# Tuning a nanobody against FliT

A tryptophan sits in a loop near the N terminus of FliT, a flagellar protein from Burkholderiaceae, just ahead of a helix rich in acidic side chains. Our nanobody is modelled against this site.

Target sequence: MTWTDDQLADYETALETIGNVIAIASRDITEEREKSRPDVRRIDELLELQKRLSGERRSLRIDDDAAVQKAIAAYGQIVRSSELAR

Starting nanobody: EVQLVESGGGLVQAGGSLRLFCAASGFSFRFYLMAWLRQAPGKRREWVALIARGGNTNYAKSVKDRFTISRDNAKNTVSLQMNSLKPEDTAIYFCAKADIRGGKKRLSWGQGTQVTVSS

This is the structural model for those sequences.
């Protein structure tokens, strides 16, 4: 079985998009910790999100088209929303 | 200029092992997906293994559990450890740089290194 150029491009996009969400979470954790009264529950939720996303990125397969496309769609929207909020 | 130079090919008996190396230059190596492809006589070039810039690996079904791709970003090298070699692994092996993000569909590859597996 051979991989297509489109599969390769989508796989790279999915990995990058997941990484961008992890980075957004890191920024949000930093900003929350700098508050006078940090919300510890929110920080814990963001840390757990990063752990889950790191696992998802690590396990992602180029030939699992459904998982690749799902990651692009779901996390791409999160990245775009964060960029617009800036 | 992008240069990819493959080495380590040769003649080996079935069941044997070889390790291929790829020396890369002319680009920021750590930021690119790298791959090995192969082409047997009369056949289409096929993907063998890839390694993403973050280290994720994927293998063609025919080589899974026998071949291992790795990269060394400090030395700008990609390696392919090939174990339990079979005659059907006989091919020219190419190291490739993938530049297909953002709508680009370009692979750069070297001249290749011959691997011949005798029965």
């Amino acid at each position: 079985m051979t991989w297509t150029d489109d599969q390769l491009a989508d796989y790279e996009t999915a990995l990058e998009t997941i990484g961008n969400v992890i980075a957004i979470a890191s920024r949000d954790i930093t900003e929350e910790r700098e508050k006078s009264r940090p919300d510890v529950r929110r920080i814990d939720e963001l840390l757990e999100l990063q752990k889950r996303l790191s696992g998802e990125r690590r396990s992602l397969r180029i030939d699992d088209d459904a998982a690749v496309q799902k990651a692009i769609a779901a996390y791409g929207q999160i990245v775009r929303s964060s960029e617009l909020a800036r | 200029e992008v240069q990819l130079v493959e080495s380590g090919g040769g003649l080996v008996q079935a069941g044997g092992s070889l390790r291929l190396f790829c020396a890369a230059s002319g680009f920021s190596f750590r930021f690119y997906l790298m791959a090995w492809l192969r082409q047997a006589p009369g056949k289409r070039r096929e993907w063998v293994a890839l390694i993403a810039r973050g280290g994720n690996t994927n293998y063609a079904k025919s080589v899974k559990d026998r071949f291992t791709i790795s990269r060394d970003n400090a030395k700008n090298t990609v390696s392919l450890q090939m174990n339990s070699l079979k005659p059907e692994d006989t091919a020219i092996y190419f190291c490739a740089k993938a530049d297909i993000r953002g709508g680009k569909k370009r692979l750069s590859w070297g001249q290749g290194t011959q691997v011949t597996v005798s029965s």

All structures and binding changes here are computed, not measured, and reflect how a model judges each variant's interface.

At the outset, the nanobody's framework residue Trp47 and CDR2 residues Leu50 and Asn58 gather around FliT's Trp3, while CDR1 and CDR3 face the acidic helix. Each step alters the current lead, the best design so far. Residues belong to the nanobody unless attributed to FliT or the target.

## Step 1: N56V, N58V, Y59D

The predicted affinity conferred by N56V, N58V and Y59D falls far below that of the starting design. In CDR2, Asn56 and Asn58 hydrogen-bond to FliT's Tyr11 and to target backbone, while Tyr59 only grazes FliT's Trp3 and Arg61. Valine side chains cannot form those bonds, a plausible cause, though the variant has no reliable pose to inspect.

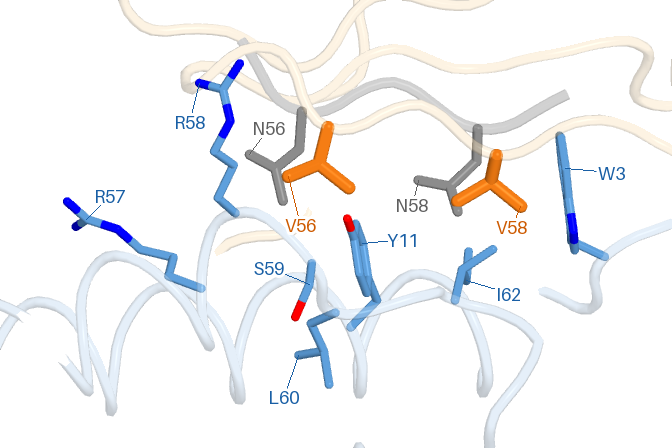
N58V and N56V near FliT's Trp3, Tyr11 and Ile62, with old side chains gray, new ones orange and target residues blue. Here and below, any dashes link polar atoms that lie close in one sampled model; a bond that most other predictions lack is treated as absent in the text.

## Step 2: L33H, N56Q, N58M

Under L33H, N56Q and N58M, modelled affinity drops sharply. Leu33 in CDR1 rests against FliT's Leu8 and Glu12, and histidine makes that position more polar. Glutamine keeps an amide at 56, but methionine removes the one at 58 that bonds to FliT's Tyr11 and Ile62 backbone. The new pose is uncertain, so the cause stays open.

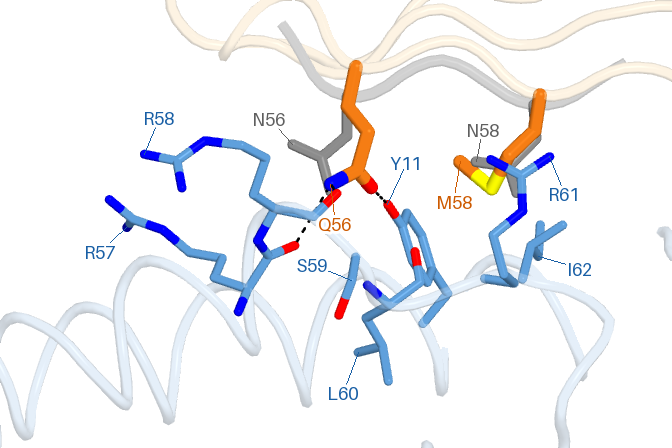
N56Q and N58M beside FliT's Tyr11, Arg57 and Ile62.

## Step 3: N56Y, N58Y, Y59F

Against FliT, N56Y, N58Y and Y59F make for a much worse predicted binder. Y59F merely removes a peripheral hydroxyl. Asn58, however, nestles among FliT's Trp3, Arg61 and Ile62, where a tyrosine ring may not fit. No dependable complex emerges to confirm this.

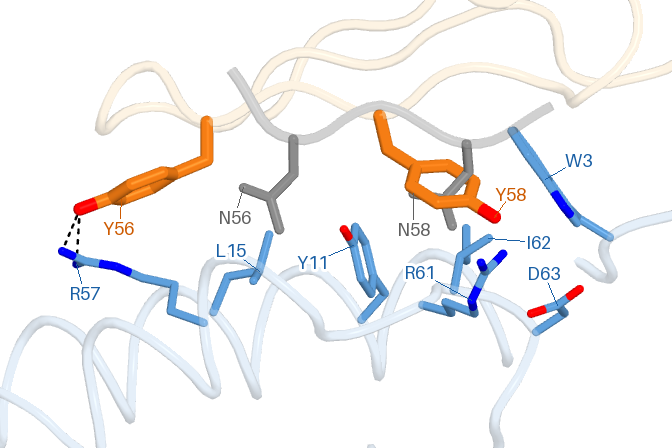
N58Y and N56Y with FliT's Trp3, Tyr11 and Arg61.

## Step 4: A52V, N56F, R101Q

A52V, N56F and R101Q are expected to weaken binding greatly. Valine enlarges Ala52, which brushes FliT's Leu15, and phenylalanine removes the Asn56 amide. Glutamine drops the charge that CDR3's Arg101 pairs with FliT's Glu16. Even with Asn58 intact, the variant cannot be placed with confidence.

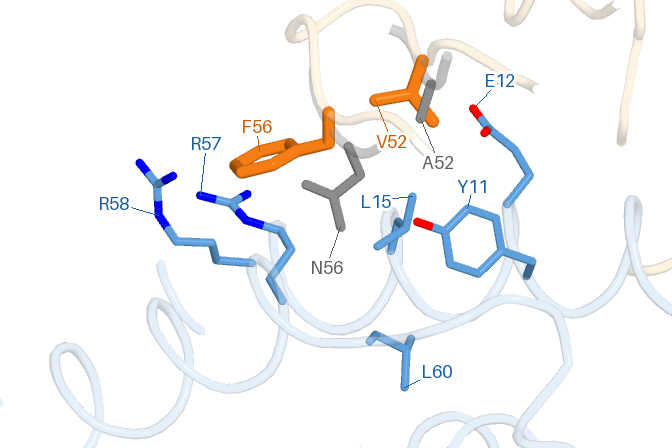
N56F and A52V near FliT's Tyr11, Leu15 and Arg57.

## Step 5: L33W, N56D, T57W

The computed affinity with L33W, N56D and T57W trails that of the current lead by a wide margin. Unlike asparagine, aspartate cannot donate a hydrogen bond to the backbone of FliT's Arg57. Thr57 bonds to FliT's Arg61 through its own backbone, so a larger side chain offers no obvious benefit. The tryptophans may crowd the interface, but their placement is unresolved.

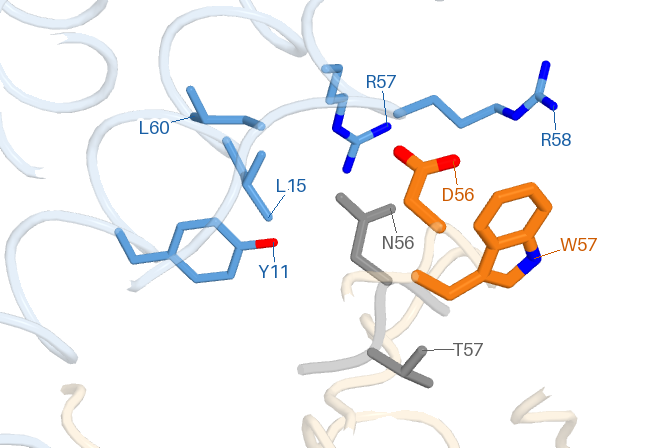
N56D and T57W beside FliT's Tyr11, Arg57 and Arg58.

## Step 6: N58E, Y59L, R101K

Under N58E, Y59L and R101K, predicted affinity goes down. Lysine preserves the charge at 101, and leucine replaces a lightly engaged ring. Glutamate could in principle pair with FliT's Arg61, but it cannot donate hydrogen bonds as Asn58 does, and no trustworthy pose supports that pairing. The starting design remains the current lead.

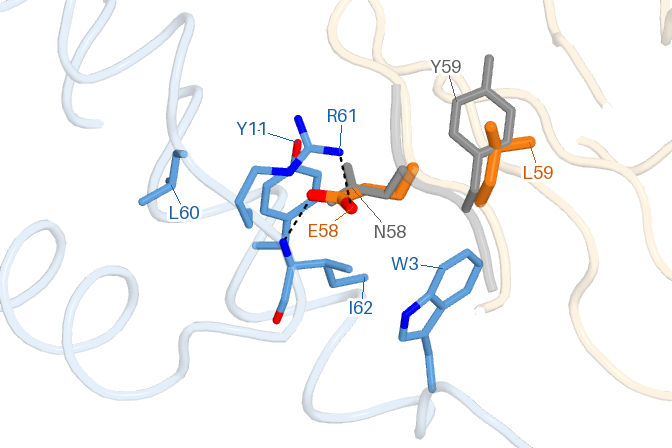
N58E and Y59L near FliT's Trp3, Arg61 and Ile62.

## Step 7: L33M, G103R, K105A

L33M, G103R and K105A make for a far better predicted binder. Gly103 in CDR3 has no stable contact, whereas Arg103 forms salt bridges with FliT's Asp6 and Asp10 and lies against its Ala9. These aspartates sit about a helical turn apart, a spacing that suits arginine's broad, positive tip.

Ala105 gives up the Lys105 salt bridge to FliT's Asp6, and Met33 touches the helix more lightly than leucine. Elsewhere, Glu46 and Trp47 gain hydrogen bonds to the backbone of FliT's Met1, as does Asn56 to that of FliT's Arg58. Arg103 looks like the main contributor, although it is not tested alone. All three substitutions enter the current lead.

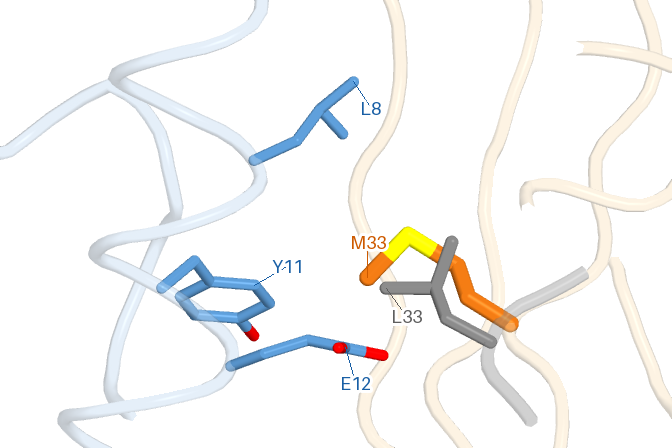
L33M beside FliT's Leu8, Tyr11 and Glu12.

## Step 8: G54P, N56D, R103E

G54P, N56D and R103E are expected to weaken binding severely. R103E reverses the charge facing FliT's Asp6 and Asp10, probably turning attraction into repulsion. N56D removes a hydrogen-bond donor, and proline may strain CDR2 at Gly54, which has no lasting target contact. The variant's own pose is unreliable.

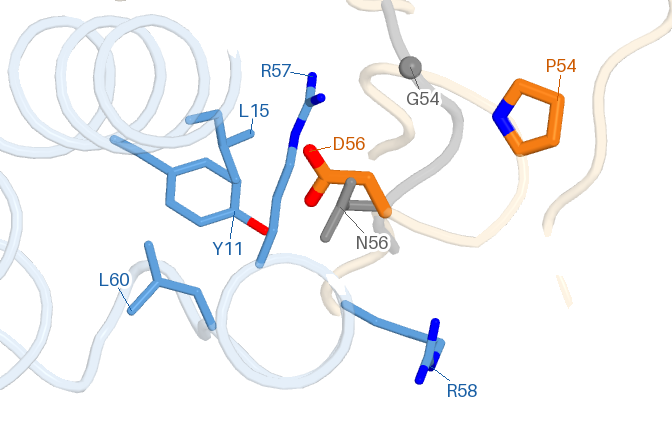
N56D and G54P, overlaid on the earlier design's pose, near FliT's Tyr11, Arg57 and Arg58.

## Step 9: R30K, M33I, R103G

The modelled affinity conferred by R30K, M33I and R103G lags far behind that of the current lead. Position 30 stays disengaged, while Ile33 settles against FliT's Leu8 and Glu12. Gly103 loses the salt bridges to the target's aspartates, and the recently gained bonds to FliT's Met1 and Arg58 disappear.

Arg53 now pairs with FliT's Glu12, and Ala105 fits more closely against the helix, yet these gains do not compensate. Which contacts form seems to matter more than simply adding new ones.

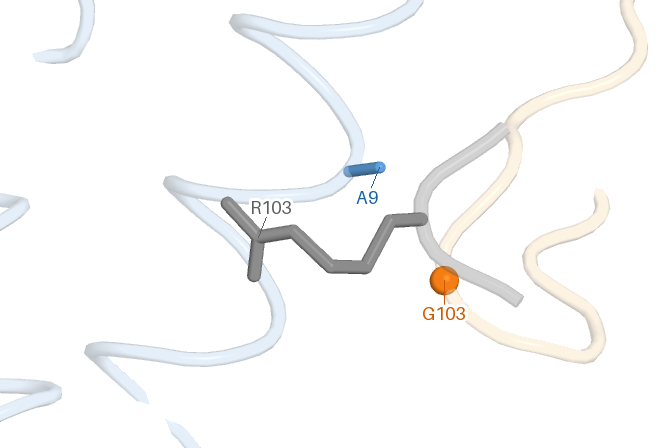
R103G beside FliT's Ala9, with the old binder overlaid on the new pose.

## Step 10: N58W, Y59I, A105V

Under N58W, Y59I and A105V, computed affinity falls steeply. Tyr59 and Ala105 make only glancing contacts, but Asn58 is surrounded by FliT's Trp3, Tyr11, Arg61 and Ile62. Tryptophan is probably too large for that space, although the model finds no convincing arrangement to examine.

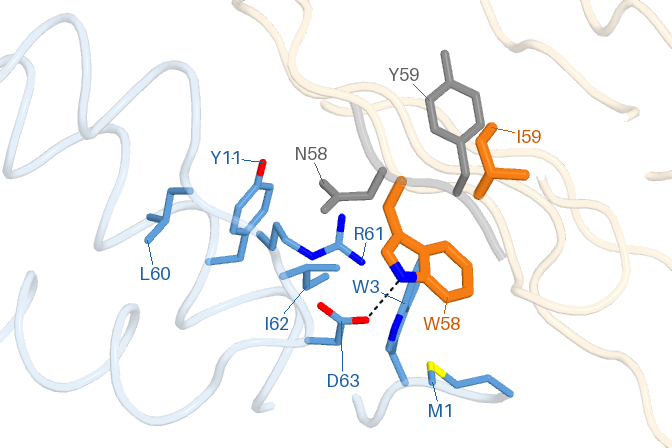
N58W and Y59I with FliT's Trp3, Tyr11 and Ile62.

## Step 11: L50W, N58L, I100F

Against the target, L50W, N58L and I100F yield a much poorer predicted binder. Leu50 leans on FliT's Trp3, and Ile100 on its Leu8, Ala9 and Glu12, so aromatic rings may overfill spaces already occupied. Leucine approximates the size of Asn58 but lacks its polar group. The resulting contacts are uncertain.

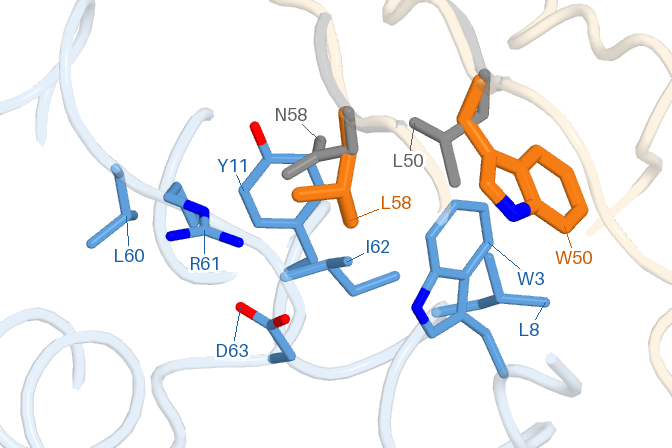
N58L and L50W, overlaid on the earlier design's pose, near FliT's Trp3, Leu8 and Tyr11.

## Step 12: N56W, N58Q, K104Y

N56W, N58Q and K104Y are expected to reduce binding substantially. Lys104 only skims FliT's Asp5, so CDR2 is the likelier source. Tryptophan replaces the Asn56 amide that bonds to target backbone, and glutamine's extra carbon may misalign the amide at 58. Without a settled pose, these remain inferences.

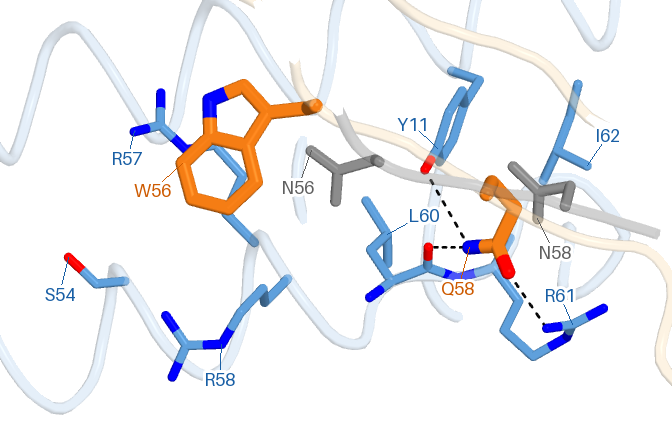
N58Q and N56W near FliT's Tyr11, Arg58 and Ile62.

## Step 13: L50I, G54D, R103N

The predicted affinity with L50I, G54D and R103N is far below that of the current lead. Asparagine is neutral and cannot reproduce the salt bridges of Arg103. G54D adds negative charge against a largely acidic site, and L50I reshapes a side chain touching FliT's Trp3. Any of these could contribute, and the variant's position on FliT is unclear.

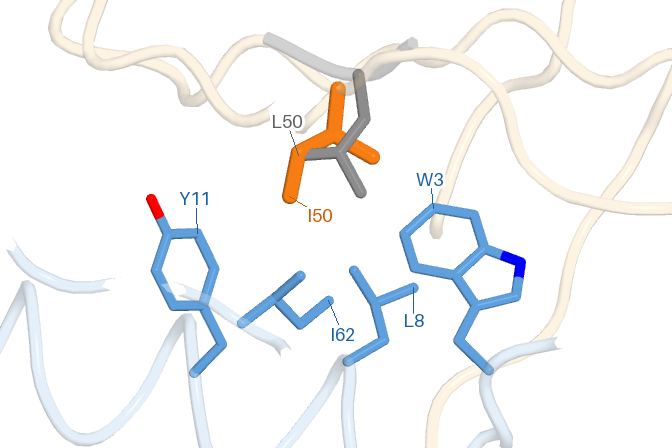
L50I with FliT's Trp3, Leu8, Tyr11 and Ile62.

## Step 14: N56Q, A98V, R101I

Under N56Q, A98V and R101I, predicted affinity goes up. Gln56 keeps contact with FliT's Leu15 and lies along its Arg57, giving up the hydrogen bonds Asn56 makes to target backbone. Those bonds thus appear dispensable here, and the loss in step 2 may owe more to the substitutions accompanying N56Q.

Positions 98 and 101 have no persistent target contact before or after, as Arg101 no longer pairs with FliT's Glu16 even before this step. Leu50 gains contact with FliT's Leu8, while Ala60 loses its packing against FliT's Met1. These shifts do not clearly explain the gain. All three substitutions join the current lead.

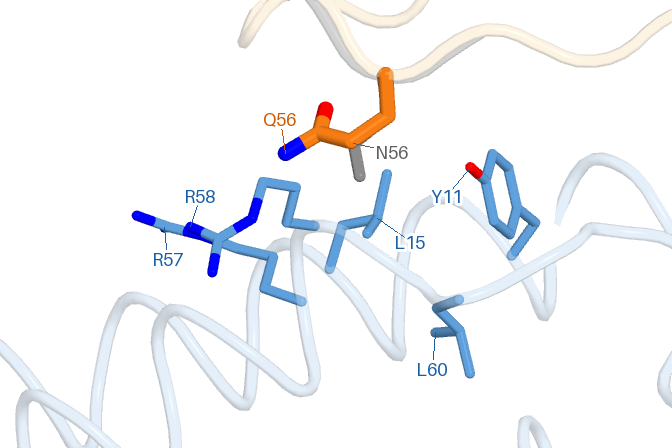
N56Q beside FliT's Leu15, Arg57 and Arg58.

## Step 15: R53F, Q56N, R103G

R53F, Q56N and R103G make for a far weaker modelled binder. Where Arg53 scarcely meets the helix, Phe53 lies against FliT's Glu12, Leu15 and Glu16. Asn56 recovers its bonds to the backbone of FliT's Arg57 and Arg58. Gly103, however, forfeits the salt bridges to FliT's Asp6 and Asp10. As in step 9, contacts gained elsewhere seem unable to replace the arginine.

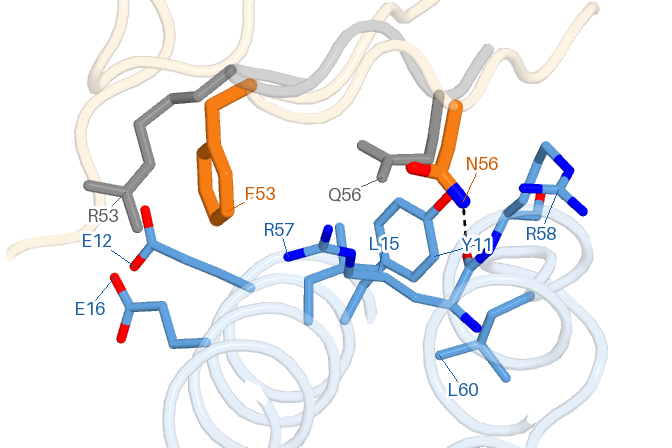
Q56N and R53F near FliT's Glu12, Leu15, Glu16 and Arg57.

## Step 16: L50M, Q56Y, N58Y

L50M, Q56Y and N58Y are expected to weaken binding greatly. Methionine brings a more flexible chain where Leu50 fits against FliT's Trp3, Leu8 and Tyr11. The paired tyrosines repeat those of step 3, again without a credible pose, suggesting that this part of the site has little room for them.

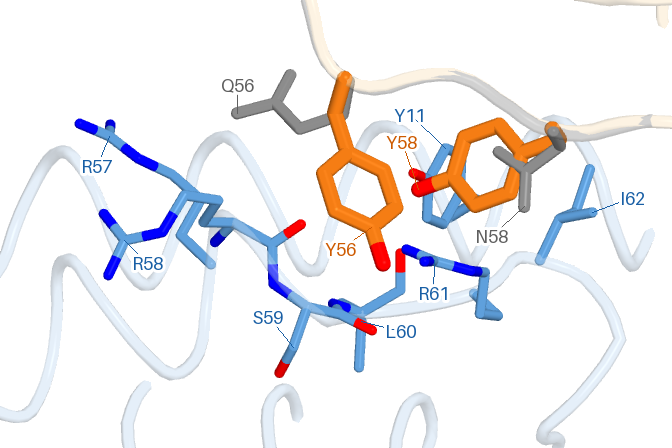
N58Y and Q56Y, overlaid on the earlier design's pose, near FliT's Tyr11, Arg57 and Ile62.

## The resulting design: L33M, N56Q, A98V, R101I, G103R, K105A

The best design is the lead from step 14, which also carries the substitutions of step 7. It is predicted to bind far better than the starting nanobody, with moderate confidence in the modelled interface.

Final sequence: EVQLVESGGGLVQAGGSLRLFCAASGFSFRFYMMAWLRQAPGKRREWVALIARGGQTNYAKSVKDRFTISRDNAKNTVSLQMNSLKPEDTAIYFCAKVDIIGRKARLSWGQGTQVTVSS

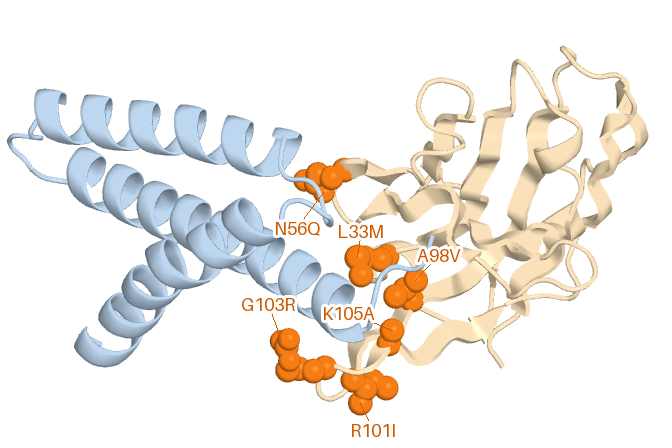
The final complex, with FliT pale blue, the nanobody pale orange and side chains that differ from the start as orange spheres.

## What FliT wants from a binder

Because substitutions always come in groups, preferences at single positions are inferences. Along the acidic helix, the predictions favor arginine at 103, reaching FliT's Asp6 and Asp10. Nonpolar Ile100 and Met33 cover the neighboring surface, and small Ala105 bonds through its backbone to FliT's Asp5.

Around FliT's Trp3, they favor keeping aromatic Trp47, aliphatic Leu50 and the compact amide of Asn58, which hydrogen-bonds to FliT's Tyr11 and Ile62 backbone. Position 56 accommodates asparagine or glutamine, with glutamine resting against FliT's Leu15 and Arg57 in the best design.

The predictions disfavor replacing Asn58 or Leu50, putting aromatics, valine or aspartate at 56, and removing or reversing the charge at 103, even when new contacts appear elsewhere.